Engineer: The target is a FlgD Ig-like domain-containing protein from unclassified Acidobacteriota: MSRIARGGVGRAGAACLLAALVTCGCGPSEVLRVSTLQLGRSLNPDNSVGTHTTRFKPDDTVYLSILSDEPGYGTIAVQWRLNGQVVSEATRDVSYTRDAATEFHLQNSGGFPAGTYRVDVRINGQPAGSREFRVES

The starting nanobody is: QVQLQESGGGLVQPGGSLRLSCAASGSISSKDLVGWYRQAPGKQREPVAISLNEGFINYAEPVKGRFTISRDNAQNKVYLQMNSLKPEDTAVYYCWLYRVSSDSDSWGQGTQVTVSS

A model of the two together, with the target as the first chain:
């Protein structure tokens, strides 16, 4: 939305009205929107998931890739849960000028216990999706 | 069922230190996860420090570099060393054990930590 600001006031005769509306920019700055959540055992060079799966071995690294197909910014918060309890969490501030993939991972050299896991994603404190996965020996 | 009992809470001035202890009624395997959670008034319970099996430890960001979790599996104890305490650390602190062999968890009853001048 554009505004034309007006300036100048004329006298008898003619007033030249110079109006410069404050241009509302091309819209507000965009908060990051999640297009897809991917889980897998590997990442491609662009941080999208390479080997997609929701089933892992205890010594796997579990990769989460958060895909955005438009520019955006915000704080991404990720919580990893085992049987409803948060066992790991991380945040990352991002500002993307194009489509992007943001990776997070769950890793333990001694292995994670077998069980049902869920990863929850928030953007600026607002829920932005979740994925369930299993760790099986 | 494993029972957990916390101790070591109390009132401390900002910049002070406390060491929390958690005694378990049964053995703690090196495969088990142990940790500390906290709950401040009006907030949800949140993880503080989780000791994953075999050496990896996850700390909540606000406590990194100030808090240290450790465990003594031979004595069935878990500790939280809290240094450089801040008023924001005021909460009830809970010990947590996830027992891999039974796919179950246990919680302590909590110990109050208050950081105030």
């Amino acid at each position: 939305m554009s505004r034309i600001a007006r300036g100048g006031v004329g006298r008898a005769g003619a007033a030249c009205l110079l109006a410069a509306l404050v241009t509302c920019g091309c819209g507000p700055s965009e908060v990051l929107r999640v297009s897809t959540l991917q889980l897998g055992r590997s990442l491609n060079p662009d941080n999208s998931v390479g080997t997609h799966t929701t089933r892992f071995k205890p010594d796997d690294t579990v990769y989460l890739s958060i895909l955005s197909d438009e520019p955006g910014y915000g704080t991404i918060a990720v919580q990893w849960r085992l049987n409803g309890q948060v066992v790991s969490e991380a945040t990352r501030d991002v500002s993307y000028t194009r489509d992007a993939a943001t990776e997070f991972h769950l890793q333990n050299s001694g292995g994670f216990p077998a069980g049902t896991y869920r990863v929850d994603v928030r953007i600026n404190g607002q829920p932005a999706g979740s994925r369930e996965f299993r760790v099986e020996s | 069922q494993v029972q957990l009992q916390e101790s070591g809470g109390g009132l401390v001035q900002p910049g002070g230190s406390l060491r929390l202890s958690c005694a378990a009624s049964g053995s703690i395997s090196s495969k088990d996860l142990v940790g500390w959670y906290r709950q401040a008034p009006g907030k949800q319970r949140e993880p503080v420090a989780i000791s994953l099996n075999e050496g990896f430890i996850n700390y909540a960001e606000p406590v990194k570099g100030r808090f240290t979790i450790s465990r003594d599996n031979a004595q069935n104890k878990v500790y939280l060393q809290m240094n450089s305490l801040k008023p924001e650390d005021t909460a009830v602190y809970y010990c947590w054990l996830y027992r891999v062999s039974s796919d179950s968890d246990s919680w302590g009853q909590g110990t109050q930590v208050t950081v105030s001048s």

Analyst: All structures and binding effects here are computed, not measured.

Engineer: Numbering each chain sequentially, what's the verdict on Asn53 to Asp in the binder's CDR2?

Analyst: Unfavourable, with weaker predicted binding than the starting design. The substitution replaces a neutral amide with a negative charge of similar size. Neither design has a reliable placement on the target, so contacts can't explain the drop.

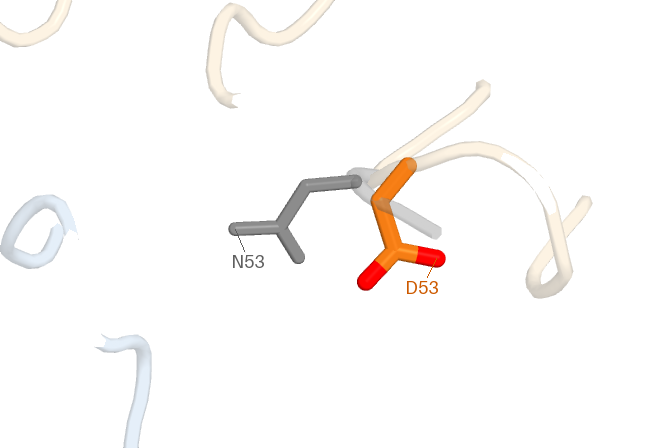
Binder Asn53 to Asp, with the old binder overlaid on the new pose, the old side chain gray and the new orange; target residues, blue in close-ups, are too distant to appear. The close-ups each come from a single predicted structure, whose polar contacts are dashed; the text goes by what most predictions agree on, which may be fewer bonds.

Engineer: Does Asp105 to Gln, in CDR3, compromise recognition of the target?

Analyst: Yes, predicted recognition is compromised. Glutamine removes a charge and lengthens the side chain, but its partners are uncertain, as are the aspartate's.

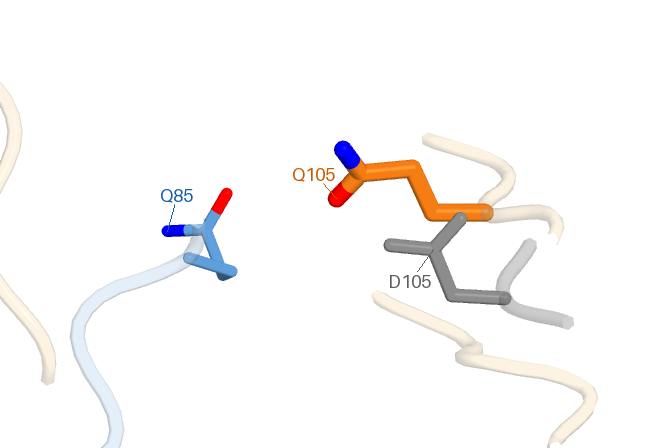
Binder Asp105 to Gln, with target Gln85.

Engineer: Should I prioritize Asn58 to Arg, in CDR2, when choosing which binders to make?

Analyst: No, deprioritize it; computed binding falls. A compact amide becomes a long, positive side chain, with no dependable pose before or after to show why that hurts.

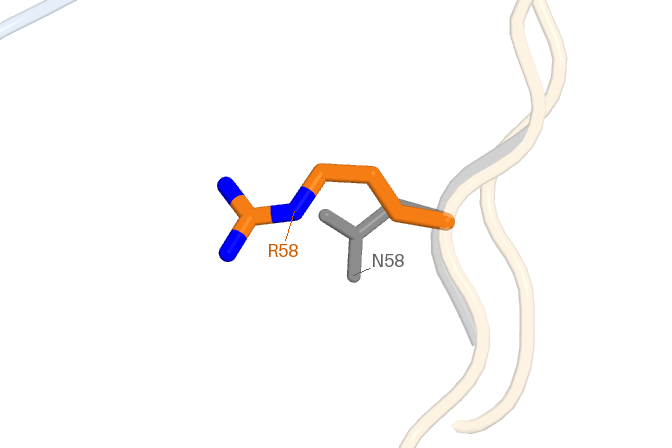
Binder Asn58 to Arg, with the old binder overlaid on the new pose and no target residue near enough to draw.

Engineer: Does the Asn53 to His variant lose affinity for the target?

Analyst: Yes, it is predicted to lose affinity. Its contacts are unresolved, but with both an acid and an imidazole ring faring worse, this CDR2 position may prefer asparagine's small, neutral amide.

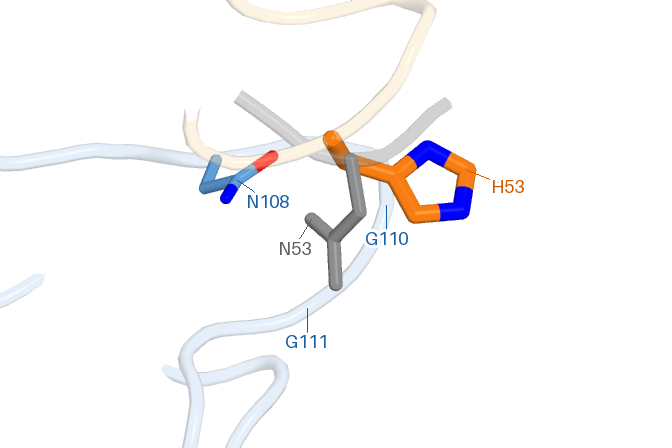
Binder Asn53 to His, with target Asn108, Gly110 and Gly111.

Engineer: Explain whether the Phe56 to Leu variant gains or loses affinity compared with the running best.

Analyst: It loses predicted affinity. This CDR2 side chain stays hydrophobic but gives up its flat aromatic face. The ring may matter, though neither design is positioned well enough to identify a partner.

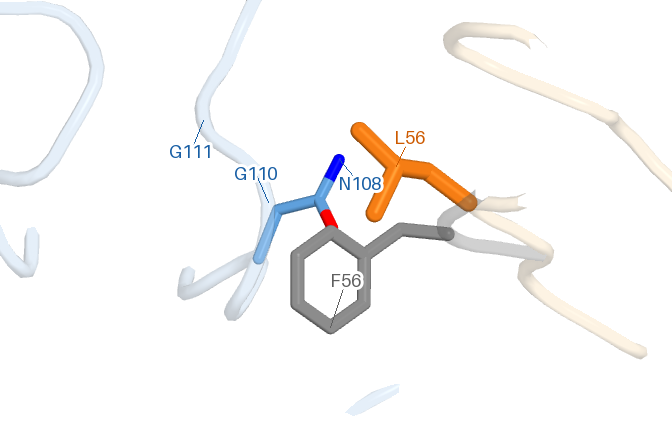
Binder Phe56 to Leu, with the old binder overlaid on the new pose, beside target Asn108, Gly110 and Gly111.

Engineer: What's the verdict on Glu54 to Tyr, also in CDR2?

Analyst: Unfavourable, with weaker modelled binding. A flexible acid becomes a bulky, neutral ring. The binding geometry is uncertain for both, leaving the cause open.

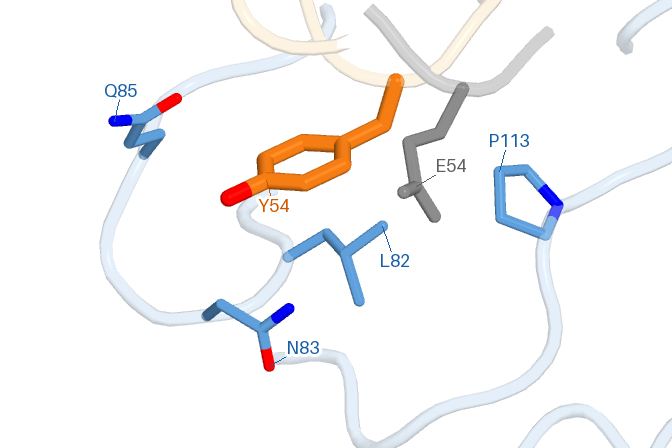
Binder Glu54 to Tyr, with the old binder overlaid on the new pose, beside target Leu82, Asn83, Gln85 and Pro113.

Engineer: Does Val100 to Ile, in CDR3, compromise recognition?

Analyst: Yes, recognition is expected to suffer. Isoleucine keeps valine's branching and adds just one carbon, and there are no trustworthy contacts to account for the loss.

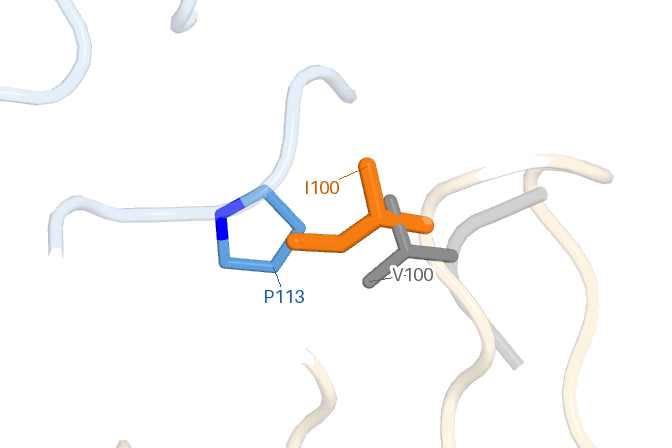
Binder Val100 to Ile, with target Pro113.

Engineer: Should I prioritize Asp103 to Trp, in the same loop?

Analyst: No, deprioritize it; predicted binding falls. Losing the charge or adding a large indole could be responsible, but without a settled pose I can't separate the two.

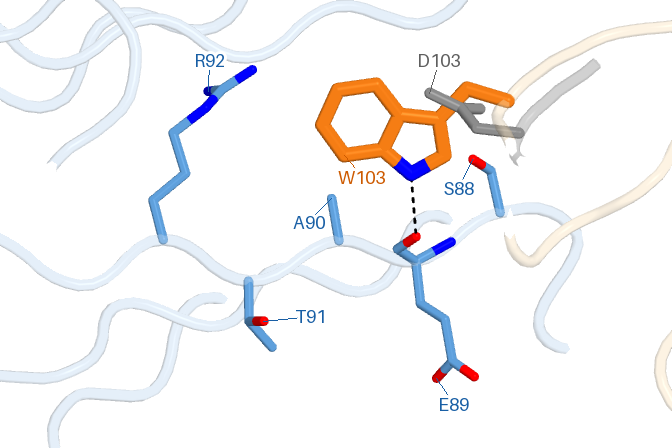
Binder Asp103 to Trp, with the old binder overlaid on the new pose, beside target Ser88 through Arg92.

Engineer: Does the Leu52 to Arg variant lose affinity?

Analyst: Yes, computed affinity drops. A charge replaces a hydrophobic side chain in CDR2, again with no reliable contacts to interpret. The starting design is still the running best.

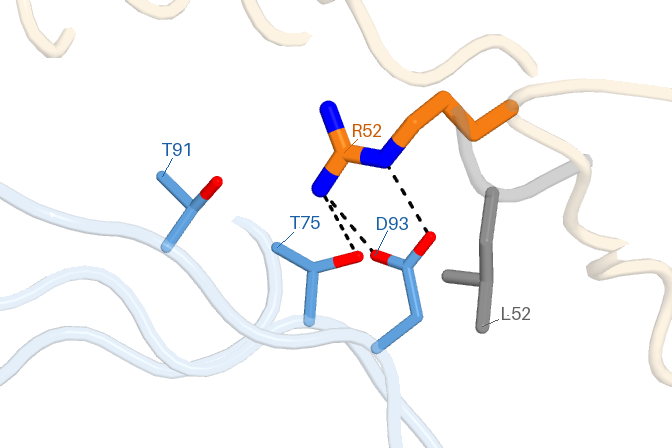
Binder Leu52 to Arg, with the old binder overlaid on the new pose, beside target Thr75, Thr91 and Asp93.

Engineer: Explain whether Leu33 to Val, in CDR1, gains or loses affinity against the running best.

Analyst: It gains predicted affinity by a large margin. The binder goes from an uncertain placement to a well-defined one, with its Val33 resting against target Pro113. Proline's ring offers a nonpolar surface, and the shorter valine plausibly fits where leucine would crowd it. This design becomes the running best.

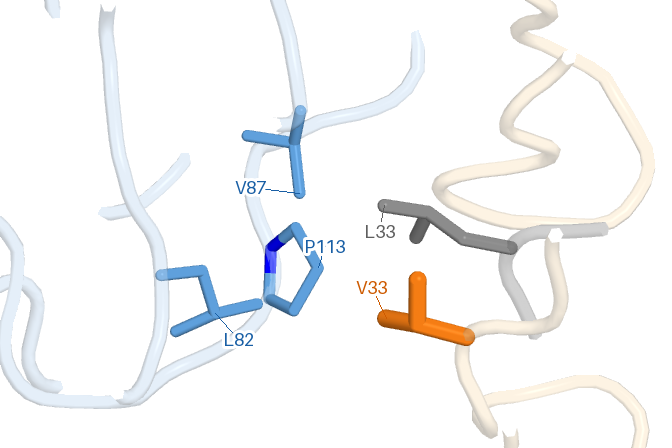
Binder Leu33 to Val, with target Leu82, Val87 and Pro113.

Engineer: What's the verdict on Asp103 to Glu?

Analyst: Favourable: predicted binding improves. In CDR3, Asp103 only grazes target Arg134, whereas Glu103 forms a salt bridge with it. The extra methylene probably brings the charge within reach, a charge that tryptophan lacks altogether. Binder Tyr98 also gains a hydrogen bond to the backbone of target Ala114. Glu103 is carried forward with Val33.

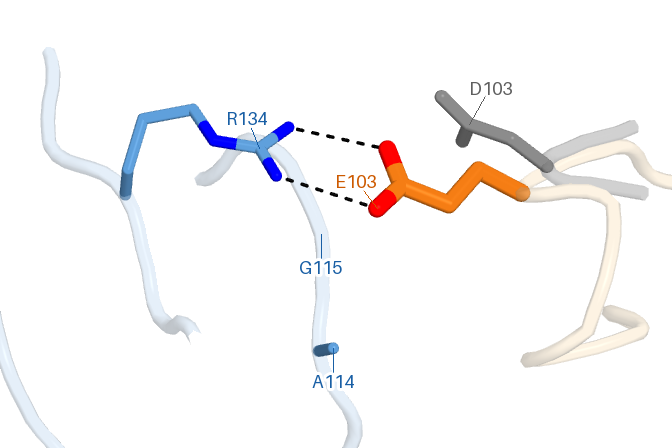
Binder Asp103 to Glu, with target Ala114, Gly115 and Arg134.

Engineer: Does Tyr98 to Leu, in CDR3, compromise recognition?

Analyst: No, modelled recognition improves. Leucine keeps tyrosine's packing against target Leu82 and Asn83 but gives up the hydrogen bond to Ala114. Meanwhile, binder Phe56 picks up contacts with target Leu106 and Phe112. The smaller side chain may let the binder settle so that packing elsewhere outweighs the lost bond. Leu98 joins the running best.

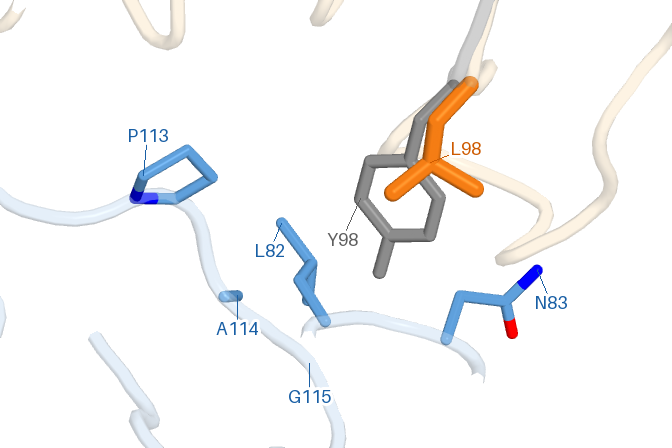
Binder Tyr98 to Leu, with target Leu82, Asn83, Pro113, Ala114 and Gly115.

Engineer: Should I prioritize Trp96 to Phe?

Analyst: No, deprioritize it; predicted binding falls sharply. Trp96, in CDR3, lies against Gln85 and Val87 on a target strand, and with phenylalanine the binder has no dependable placement. An aromatic ring alone seems insufficient; the broader indole may be needed to span both residues.

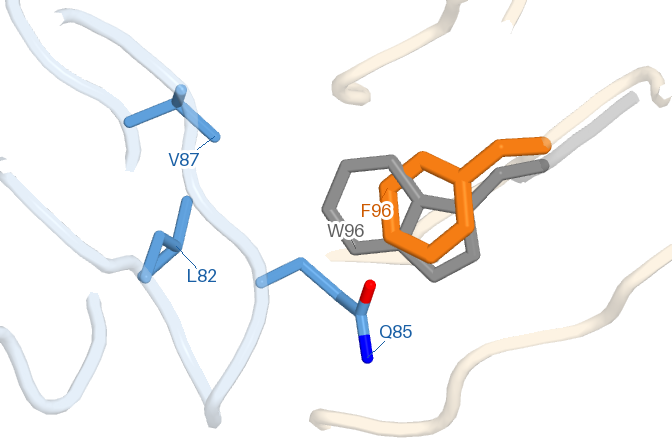
Binder Trp96 to Phe, with target Leu82, Gln85 and Val87.

Engineer: Does the Asp105 to Tyr variant lose affinity?

Analyst: Yes, the predicted loss is large. Asp105 in CDR3 only brushes target Asn83 and Gln85, yet tyrosine leaves the pose unresolved. Such light contacts don't explain the result. Since glutamine also fares worse, in the starting design, small size or negative charge may matter here.

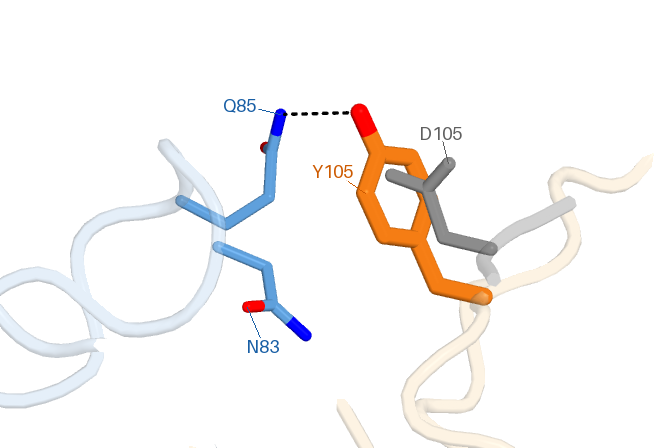
Binder Asp105 to Tyr, with target Asn83 and Gln85.

Engineer: Explain whether Phe56 to Glu gains or loses affinity compared with the running best.

Analyst: It loses a great deal of computed affinity. The CDR2 ring nestles against target Ser88, Leu106, Asn108 and Phe112, while the glutamate design has no convincing pose. Burying a charge beside leucine and phenylalanine is probably costly, and the earlier loss with Phe56 to Leu suggests that the ring's size or shape counts too.

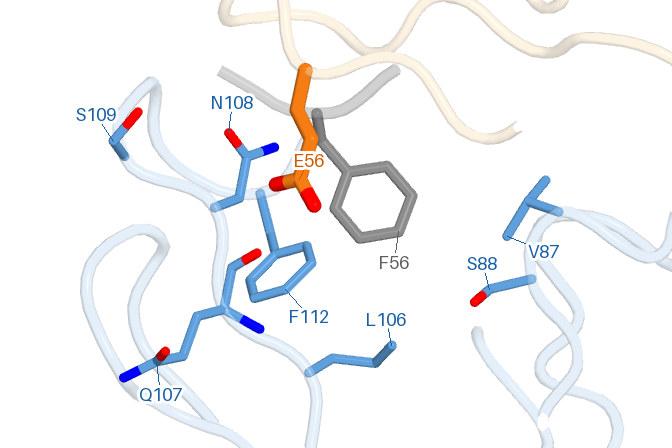
Binder Phe56 to Glu, overlaid on the earlier design's pose, with target residues including Ser88, Leu106, Asn108 and Phe112.

Engineer: What's the verdict on Leu52 to Val?

Analyst: Unfavourable, with much weaker predicted binding. From CDR2, Leu52 reaches a hydrophobic patch formed by target Val87, Phe112 and Pro113; with valine the placement becomes uncertain. Valine is probably too short, and arginine, which has the length, is probably too polar.

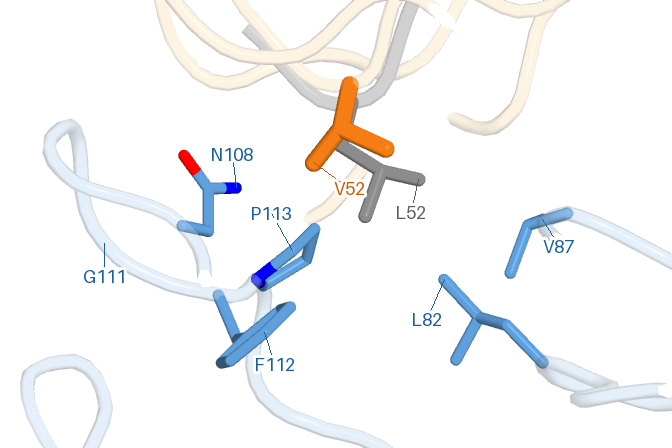
Binder Leu52 to Val, with target residues including Val87, Phe112 and Pro113.

Engineer: Which design is best overall?

Analyst: The one combining Leu33 to Val, Asp103 to Glu and Tyr98 to Leu. It has a confidently modelled interface and is predicted to bind far better than the start.

Its sequence is: QVQLQESGGGLVQPGGSLRLSCAASGSISSKDVVGWYRQAPGKQREPVAISLNEGFINYAEPVKGRFTISRDNAQNKVYLQMNSLKPEDTAVYYCWLLRVSSESDSWGQGTQVTVSS

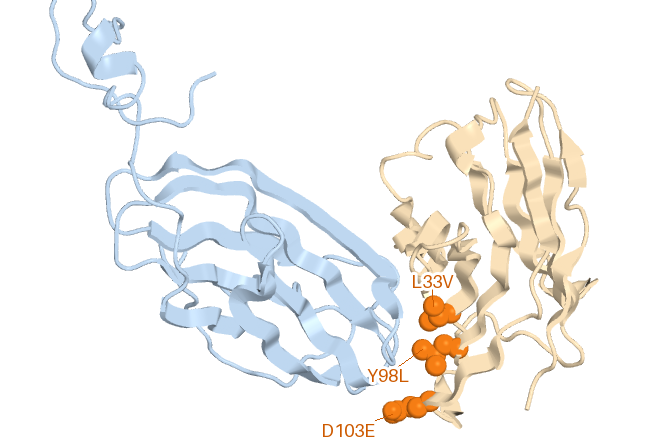
The whole final complex, with the target pale blue, the binder pale orange and the substituted Val33, Leu98 and Glu103 side chains as orange spheres.

Engineer: What does this target want from a binder?

Analyst: The predictions favour closely sized hydrophobic side chains over the target's strand around Val87 and its loop around Phe112 and Pro113. That means a compact valine at binder position 33, leucines at 52 and 98, an aromatic ring at 56 and a broad indole at 96. Binder Val100 adds packing against target Pro113 and Ala114. Binder Ile50 and the framework's Tyr37, Pro47 and Trp107 line the target from Gln85 to Val87, though no substitution tests them.

Among polar positions, they favour an acid at binder 103 long enough to reach target Arg134, and small amides at 53 and 58. In the final model, binder Asn53 hydrogen-bonds to target Asn108 and the backbone of Gly110 and Gly111, while binder Asn58 bonds to target Ser88 and the backbone of Val87.

They argue most strongly against shrinking binder Leu52 or Trp96, putting an acid at 56 or placing a bulky ring at 105. Replacing Asn53, Glu54, Asn58 or Val100 also looks unhelpful, though that evidence comes from designs with uncertain poses.